# Minibinder variants against SWIM-type zinc finger 7 associated protein 1

The target was mammalian SWIM-type zinc finger 7 associated protein 1. Its site was a helical surface mixing nonpolar and charged side chains, and the binder was a 63-residue miniprotein. All structures and binding effects described here were computed, and none was measured.

Target sequence: MEALQRLLSLGAEVDGEGCAAGEGSGLLLRGEPGSGKTALLFAVALVAAGEGRGPVLFVARRALQSLPPVWKAGAARDPLRLQKIHFLYPPSLRELLQLLSSMHERAAQPPSLLLLDGIDEYLAETSGAQACAHLAALLVDTAAHFSGCSGSGCGLLVTMQGPAEAELEAAALQLAVLQRYLPTCLWLEPEPPDLAGAWPQHSEQCFRARLSSGPGFPKQEWCLSFGHDGEMAISQVSRQPSQHPPQKAESSSPS

Starting binder: RYLAYYVKTIMKFIYKEFIKDGAKYTDDDLTDIFTDYVEMTFDDEDEIDELISMFRDSIDEIR

The two are predicted to dock like this:
Amino acid sequence: MEALQRLLSLGAEVDGEGCAAGEGSGLLLRGEPGSGKTALLFAVALVAAGEGRGPVLFVARRALQSLPPVWKAGAARDPLRLQKIHFLYPPSLRELLQLLSSMHERAAQPPSLLLLDGIDEYLAETSGAQACAHLAALLVDTAAHFSGCSGSGCGLLVTMQGPAEAELEAAALQLAVLQRYLPTCLWLEPEPPDLAGAWPQHSEQCFRARLSSGPGFPKQEWCLSFGHDGEMAISQVSRQPSQHPPQKAESSSPS
Amino acid sequence: RYLAYYVKTIMKFIYKEFIKDGAKYTDDDLTDIFTDYVEMTFDDEDEIDELISMFRDSIDEIR
């Protein structure tokens, strides 16, 4: 789980003195439709489930119609890992809030990771910042509670669809509120056209993400690659954009 | 027991959103704010009444 813990701590790495360990362990992941947010959550869930620490809770409003390639490959290689990923589909914001309010009493074992895919689908039921803050507070406190129970910690990853061409006023307000509770925010890029072919092609899936918090700091980008073993590797592309892409892309961890 | 967890979580949230910046609210104002959140989450009147009572008993913790 070293790579997952590093992913959750990316904001602290940038500052050099970041938040205390365990504080701000939640991560907000944004991107346009089709940027791979859900596929990334599935890939991270598979990595976390490969540990012996506790189950992964995957929360979404609706079950997926088709599973990502990384999930199908993981299922073929290690089906026992999938049994550790618990899917929960509260159909409304109220039922999500009820779930989070009681989750700590229902879990037989504290989870190592709490995933919420598509917080924007739940927040679409409301126009107010208050419901957004309410949900964010419950998410963060629930993950913190599980972290206190396990000693090894419980990560929190939340996805939110980014705006298309213009961000609505309500969506901008909700994002600002979410970032008060989840200050580390990554923007997931669609496949970058300028760097096509720079990625190691033996990885099952690769994602490019940039840190989108901290005004006045240069944006930093990371490459997240997931291999056949269910291993995740994180490599930093550049603190500042270089004139040339890296000539030798680092491969994922040895397999 | 989950009711106490919810009250504790929302009290921290209300402190952060409404009190930390020095704004002054009456106990009734804070209770109204808390009630709005409870009604967003719960629809059982007995649970709602218990949550509001628990909040009122603990409200001095966020003063």

The binder's first helix ran from target Glu105 past Leu138 and Asp141 to Arg180 and Tyr181, while its second met Arg94, Gln98 and His134. Below, residues numbered up to 63 are the binder's and higher numbers are the target's. Each variant was made from and compared with the working design, the best one so far.

## Tyr2 to Arg, Tyr6 to Gln, Glu17 to Met

These edits were together predicted to impair binding and were dropped. Tyr2 had rested against target Ser102 and Glu105, Tyr6 had hydrogen-bonded to His134, and Glu17 had formed a salt bridge with Arg180. The variant could not be placed reliably, leaving its contacts unknown.

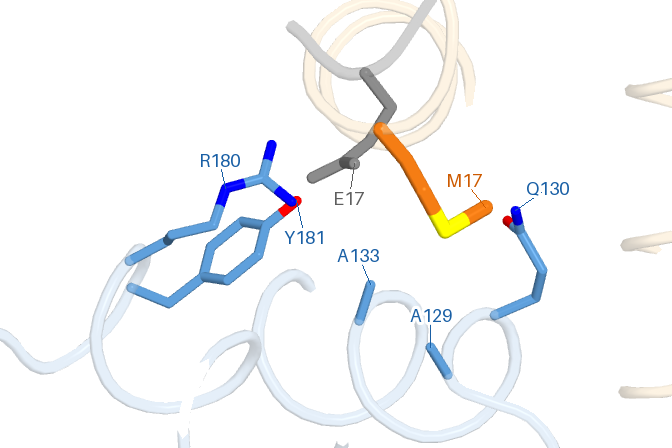
Glu17 to Met near target Arg180 and Tyr181, overlaid on the earlier pose, with the old side chain gray, the new orange and target residues blue. Throughout, dashed lines are the polar contacts of just the one model drawn; the discussion ignores those that don't recur across predictions.

## Tyr5 to Phe, Tyr6 to Phe

Removing both hydroxyls gave a predicted loss, so the starting design stayed. Tyr5 had hydrogen-bonded to target Asp141 and Thr142, and Tyr6 to His134. With no dependable model of the complex, this variant alone could not show which hydroxyl mattered.

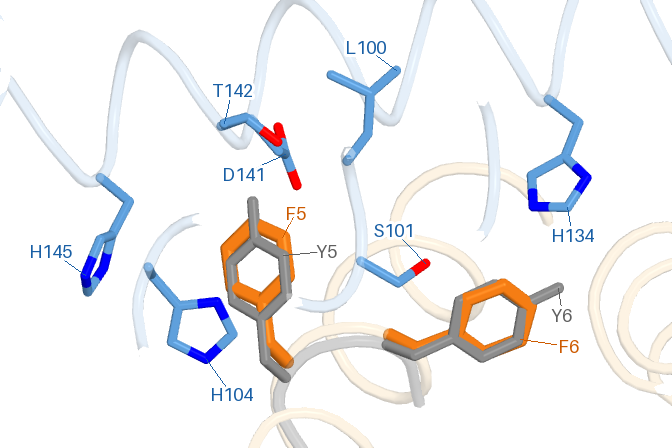
Tyr5 to Phe and Tyr6 to Phe, with target His104, His134 and Asp141.

## Tyr5 to Phe

Alone, this first-helix edit brought a large predicted gain and was kept. Phe5 gave up the hydrogen bonds but still lay against target His104 and His145, now also packing against Ser101 and Asp141. This spot may favor a nonpolar group, since burying a hydroxyl costs its bonds to water. The result also implicated Tyr6 to Phe in the preceding loss.

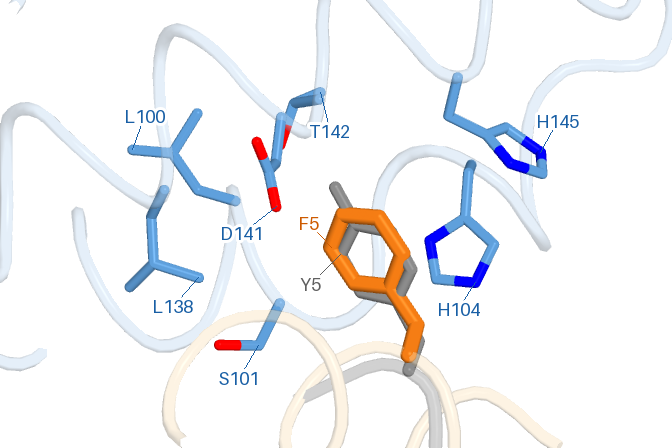
Tyr5 to Phe among target Ser101, His104, Asp141 and His145.

## Ile10 to His, Thr41 to Gln

This pair was predicted to impair binding severely and was discarded. Ile10 had only grazed target His134, while Thr41, on the second helix, had nestled against Leu97 and Gln98. The longer glutamine might have fitted poorly, but the variant's placement was uncertain and neither edit was tested alone.

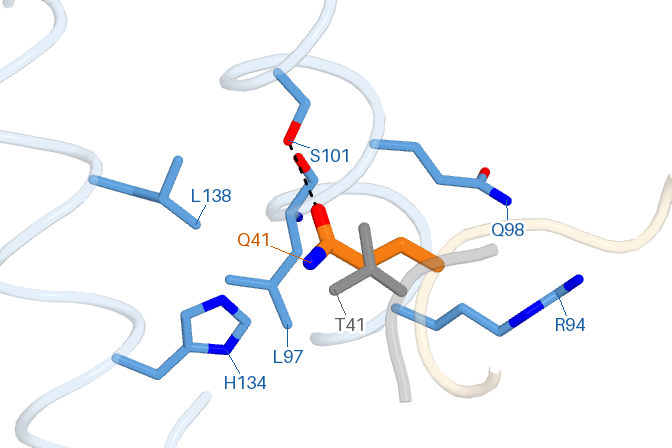
Thr41 to Gln beside target Leu97, Gln98 and His134.

## Tyr2 to Arg, Lys16 to Asp

A predicted loss followed these first-helix edits, and neither was kept. Arg2 held on to target Glu105 but lacked the tyrosine's contact with Ser102. Asp16 lost the lysine's packing against Tyr181, plausibly because it was too short. Either change could have contributed.

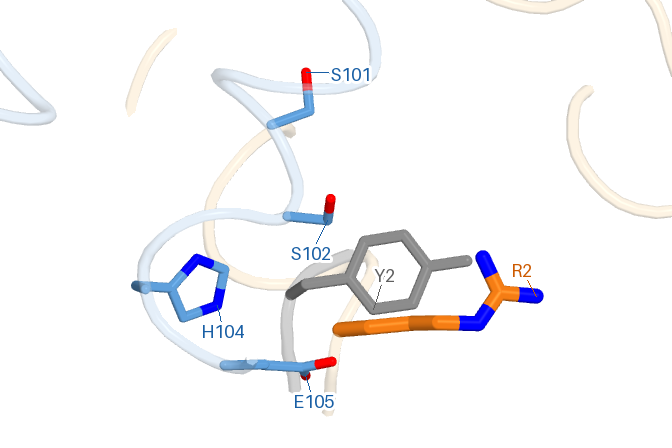
Tyr2 to Arg near target Ser102 and Glu105.

## Lys16 to Trp, Glu39 to Trp

Predicted binding was about the same with the tryptophans, which were not adopted. Trp16 merely brushed target Tyr181, where lysine had packed. Position 39 still bonded to Arg94 through its backbone, which may explain its tolerance of a very different side chain.

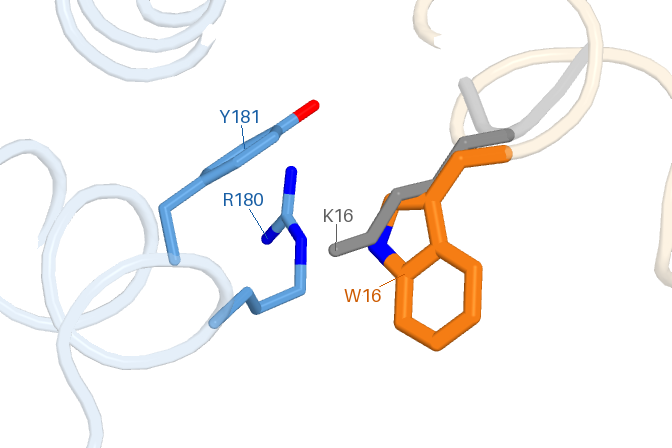
Lys16 to Trp beside target Arg180 and Tyr181.

## Phe5 to His, Glu17 to Ile

The combination produced a large predicted loss and was set aside. His5 hydrogen-bonded to target Asp141 but kept only His104 of the phenylalanine's packing partners. Ile17 could form neither the salt bridge to Arg180 nor the hydrogen bond to Tyr181. Both adding polarity at position 5 and removing it at 17 may have hurt.

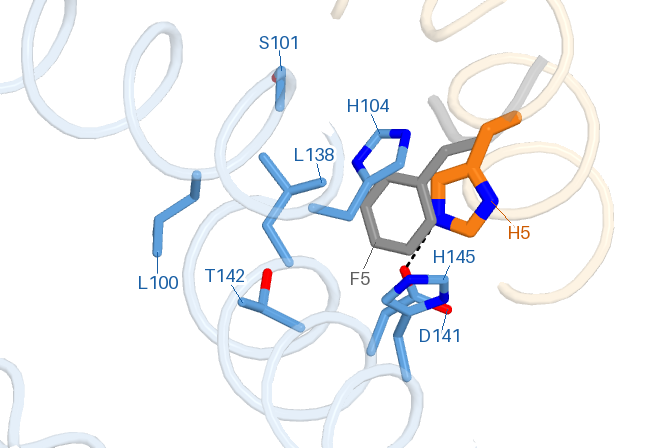
Phe5 to His among target His104, Asp141 and His145.

## Arg1 to Asp, Glu17 to Gln

These edits were predicted to impair binding, so the working design stood. At the binder's tip, Asp1 put a negative charge near target Glu105, where arginine had packed. Gln17 reduced the Arg180 salt bridge to a hydrogen bond. Poorer charge matching at either end was a plausible cause.

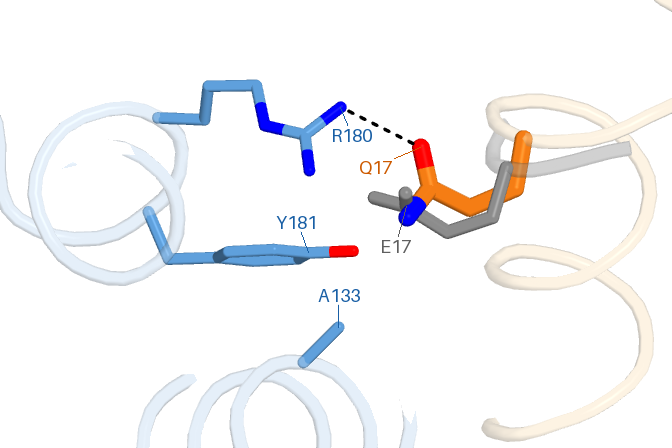
Glu17 to Gln with target Ala133, Arg180 and Tyr181.

## Asp43 to Asn

This loop edit left predicted binding essentially unchanged and was not kept. Asp43 had lightly touched target Arg94 and Gln98, whereas Asn43 packed against Arg94 and hydrogen-bonded to it. Binder Met40 lost contact with Leu97, perhaps offsetting any benefit.

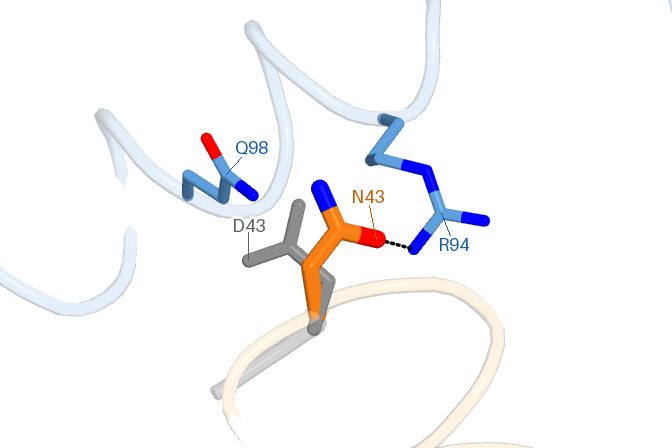
Asp43 to Asn near target Arg94 and Gln98.

## Arg1 to Ser, Phe18 to Tyr, Asp29 to Glu

Together these were predicted to improve binding, and all entered the working design. Tyr18 hydrogen-bonded to target Gln130, which phenylalanine had hardly reached. Ser1 gave up the arginine's packing against Glu105, and position 29 made no lasting target contact in either form. Binder Glu17 also gained packing against Tyr181. No single edit could be credited.

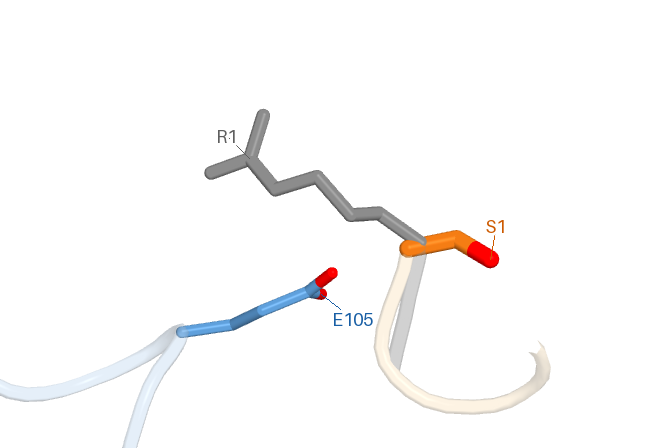
Arg1 to Ser beside target Glu105.

## Lys12 to Arg, Tyr37 to Asn

The pair made little predicted difference and was not carried forward. Arg12 preserved the salt bridge to target Asp141, suggesting that either positive side chain served. On the second helix, Asn37 retained the tyrosine's contacts with Gln130 and His134 and added a hydrogen bond to the latter.

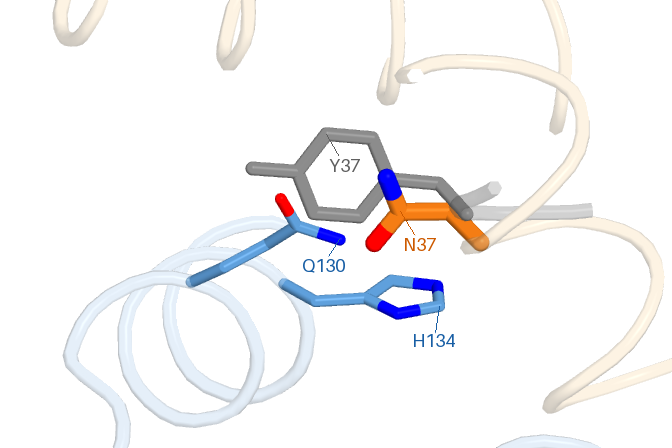
Tyr37 to Asn with target Gln130 and His134.

## Ala4 to Phe, Phe42 to Tyr

Neither a gain nor a loss was predicted, and the working design stayed. Position 4 had no stable target contact before or after, and loop position 42 kept its backbone hydrogen bond to Arg94. Neither side chain appeared central to the interface.

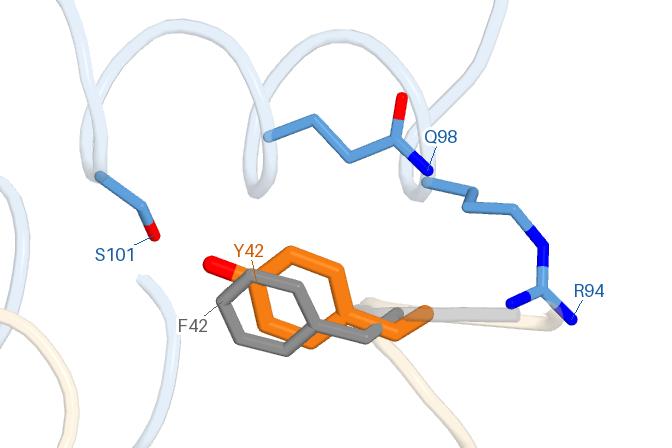
Phe42 to Tyr near target Arg94, Gln98 and Ser101.

## Ile10 to Met, Phe13 to Val

These first-helix edits yielded a predicted gain, and both were kept. Met10 settled against target His134, which isoleucine had scarcely touched. Val13 kept Tyr181 but lost the ring's contacts with Ala133, His134 and Ala137. The smaller residue may have made room for flexible methionine one turn away, though the effects were not separated. The Tyr18 bond to Gln130 disappeared.

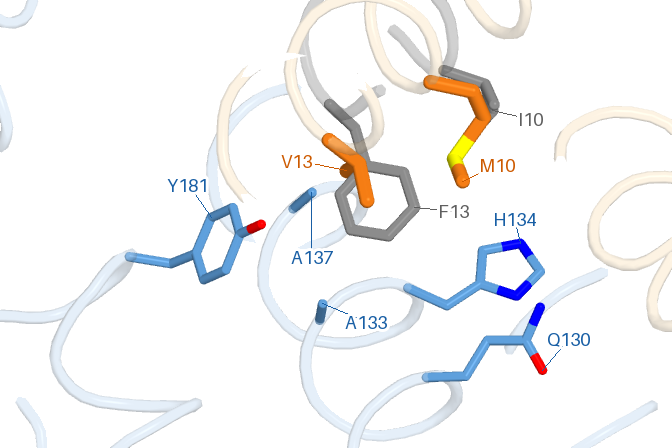
Phe13 to Val and Ile10 to Met, with target His134, Ala137 and Tyr181.

## Tyr6 to Val, Val13 to Ile, Glu17 to Tyr

A large predicted loss ruled out this set, for which no trustworthy pose emerged. Valine could not reproduce Tyr6's hydrogen bond to target His134, and tyrosine lacked Glu17's charge for Arg180. Those changes seemed likelier causes than the modest enlargement at position 13, beside Tyr181.

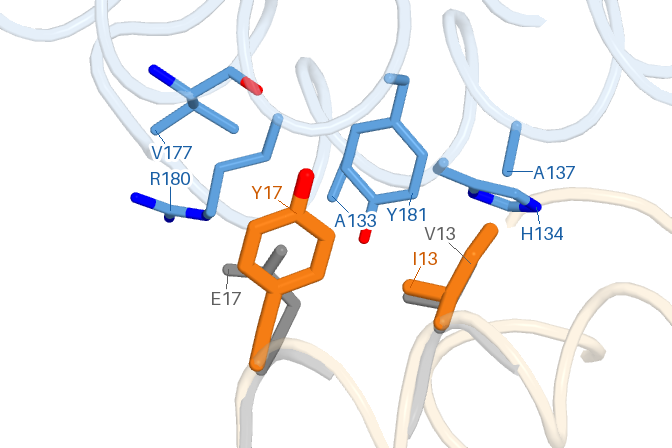
Glu17 to Tyr and Val13 to Ile, overlaid on the earlier pose near target Ala133, Arg180 and Tyr181.

## Val13 to Lys, Met40 to Asp

Introducing these charges was predicted to impair binding sharply, and both were dropped. Val13 had lain against target Tyr181, and Met40 against Gln130 and His134, but neither replacement held a target contact. The binder shifted, and Glu17 lost its salt bridge to Arg180. The cost of burying either charge may have driven the move.

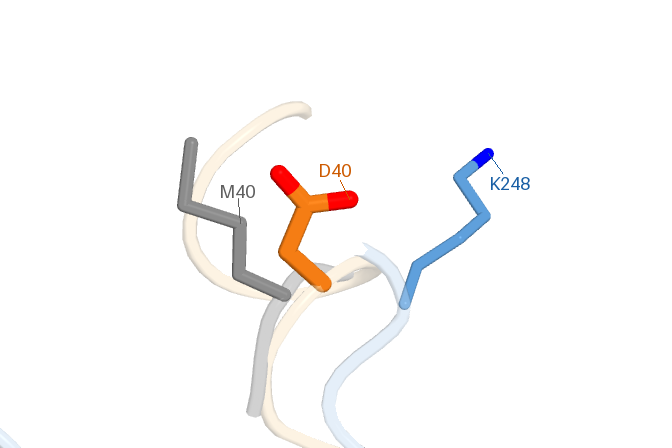
Met40 to Asp with target Lys248, the old binder overlaid on the new pose.

## Met40 to Lys, Asp43 to Arg

Predicted binding held roughly level, and the edits were not adopted. Lys40 traded methionine's packing for a hydrogen bond to target Gln130. Asp43 had by now formed a salt bridge with Arg94, and Arg43 packed there despite the like charge. That bridge therefore seemed dispensable, and position 40 evidently tolerated a long, positive side chain.

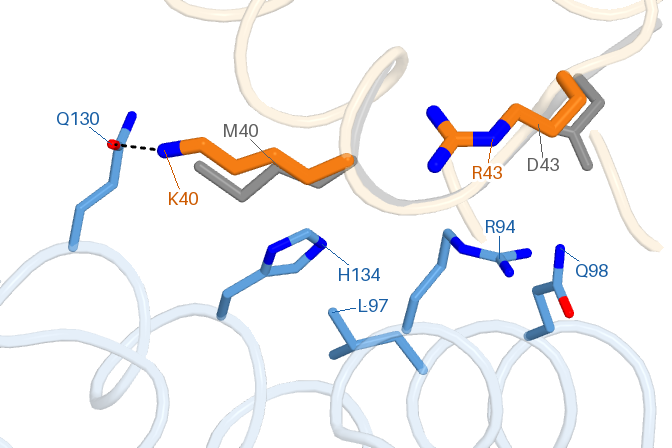
Met40 to Lys and Asp43 to Arg, with target Arg94, Gln130 and His134.

## Thr41 to Ser

Removing this methyl group had no clear predicted effect, so threonine stayed. Ser41 kept the hydrogen bond to target His134 but lost the contacts with Leu97 and Gln98. New contacts from the adjacent loop, Phe42 with Ser101 and Asp43 with Gln98, may have compensated.

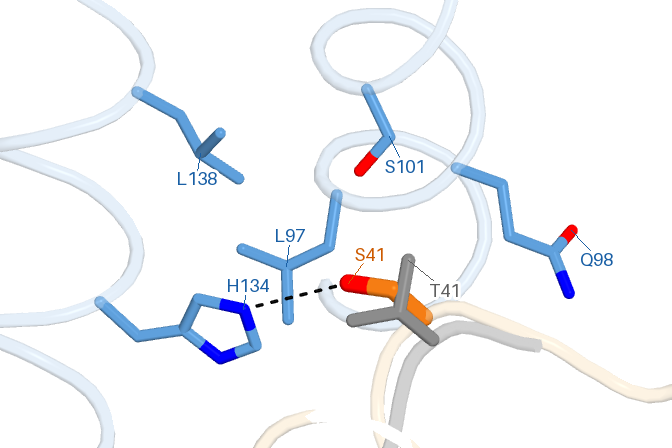
Thr41 to Ser beside target Leu97, Gln98 and His134.

## Phe5 to Pro

Proline left predicted binding about where it was and was not retained. Pro5 kept target His104 but lost Asp141, and binder Tyr2 lost its Ser102 contact and its backbone bond to Glu105. The contacts did not explain this tolerance, though it suggested that an aromatic ring was not essential here.

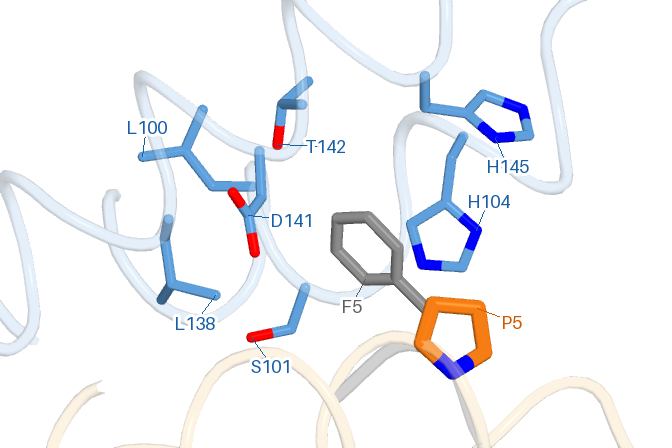
Phe5 to Pro among target Ser101, His104 and Asp141.

## The final design and what the target wants

The best design combined Arg1 to Ser, Tyr5 to Phe, Ile10 to Met, Phe13 to Val, Phe18 to Tyr and Asp29 to Glu, for a large predicted gain over the start and a confidently modelled interface.

Final binder: SYLAFYVKTMMKVIYKEYIKDGAKYTDDELTDIFTDYVEMTFDDEDEIDELISMFRDSIDEIR

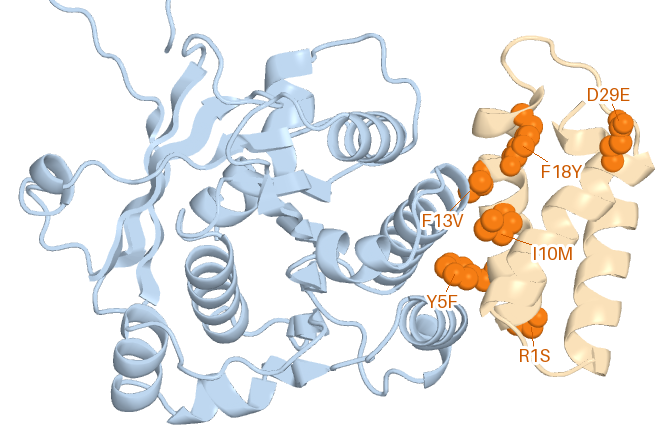
The final complex, with the target pale blue, the binder pale orange and side chains that differ from the start as orange spheres.

The predictions favored an interface carried mainly by the first helix. Position 5 did best with a nonpolar residue against target His104, whereas position 6 favored tyrosine, with its hydroxyl reaching His134. Methionine at 10 and a small valine at 13 were favored as a pair. Around them, Tyr2 met Ser102 and Glu105, Thr9 and a positive residue at 12 engaged Asp141, and Lys16 and a negative Glu17 held Arg180 and Tyr181. The second helix accepted methionine or lysine at 40, near Gln130, and a small hydroxyl-bearing residue at 41, near His134.

The predictions argued against a polar ring at position 5 and against replacing Tyr6 or Glu17. Every variant lacking either of those residues lost ground, although each carried other edits too. Also disfavored, as pairs, were Arg2 with Asp16, His10 with Gln41, and Lys13 with Asp40.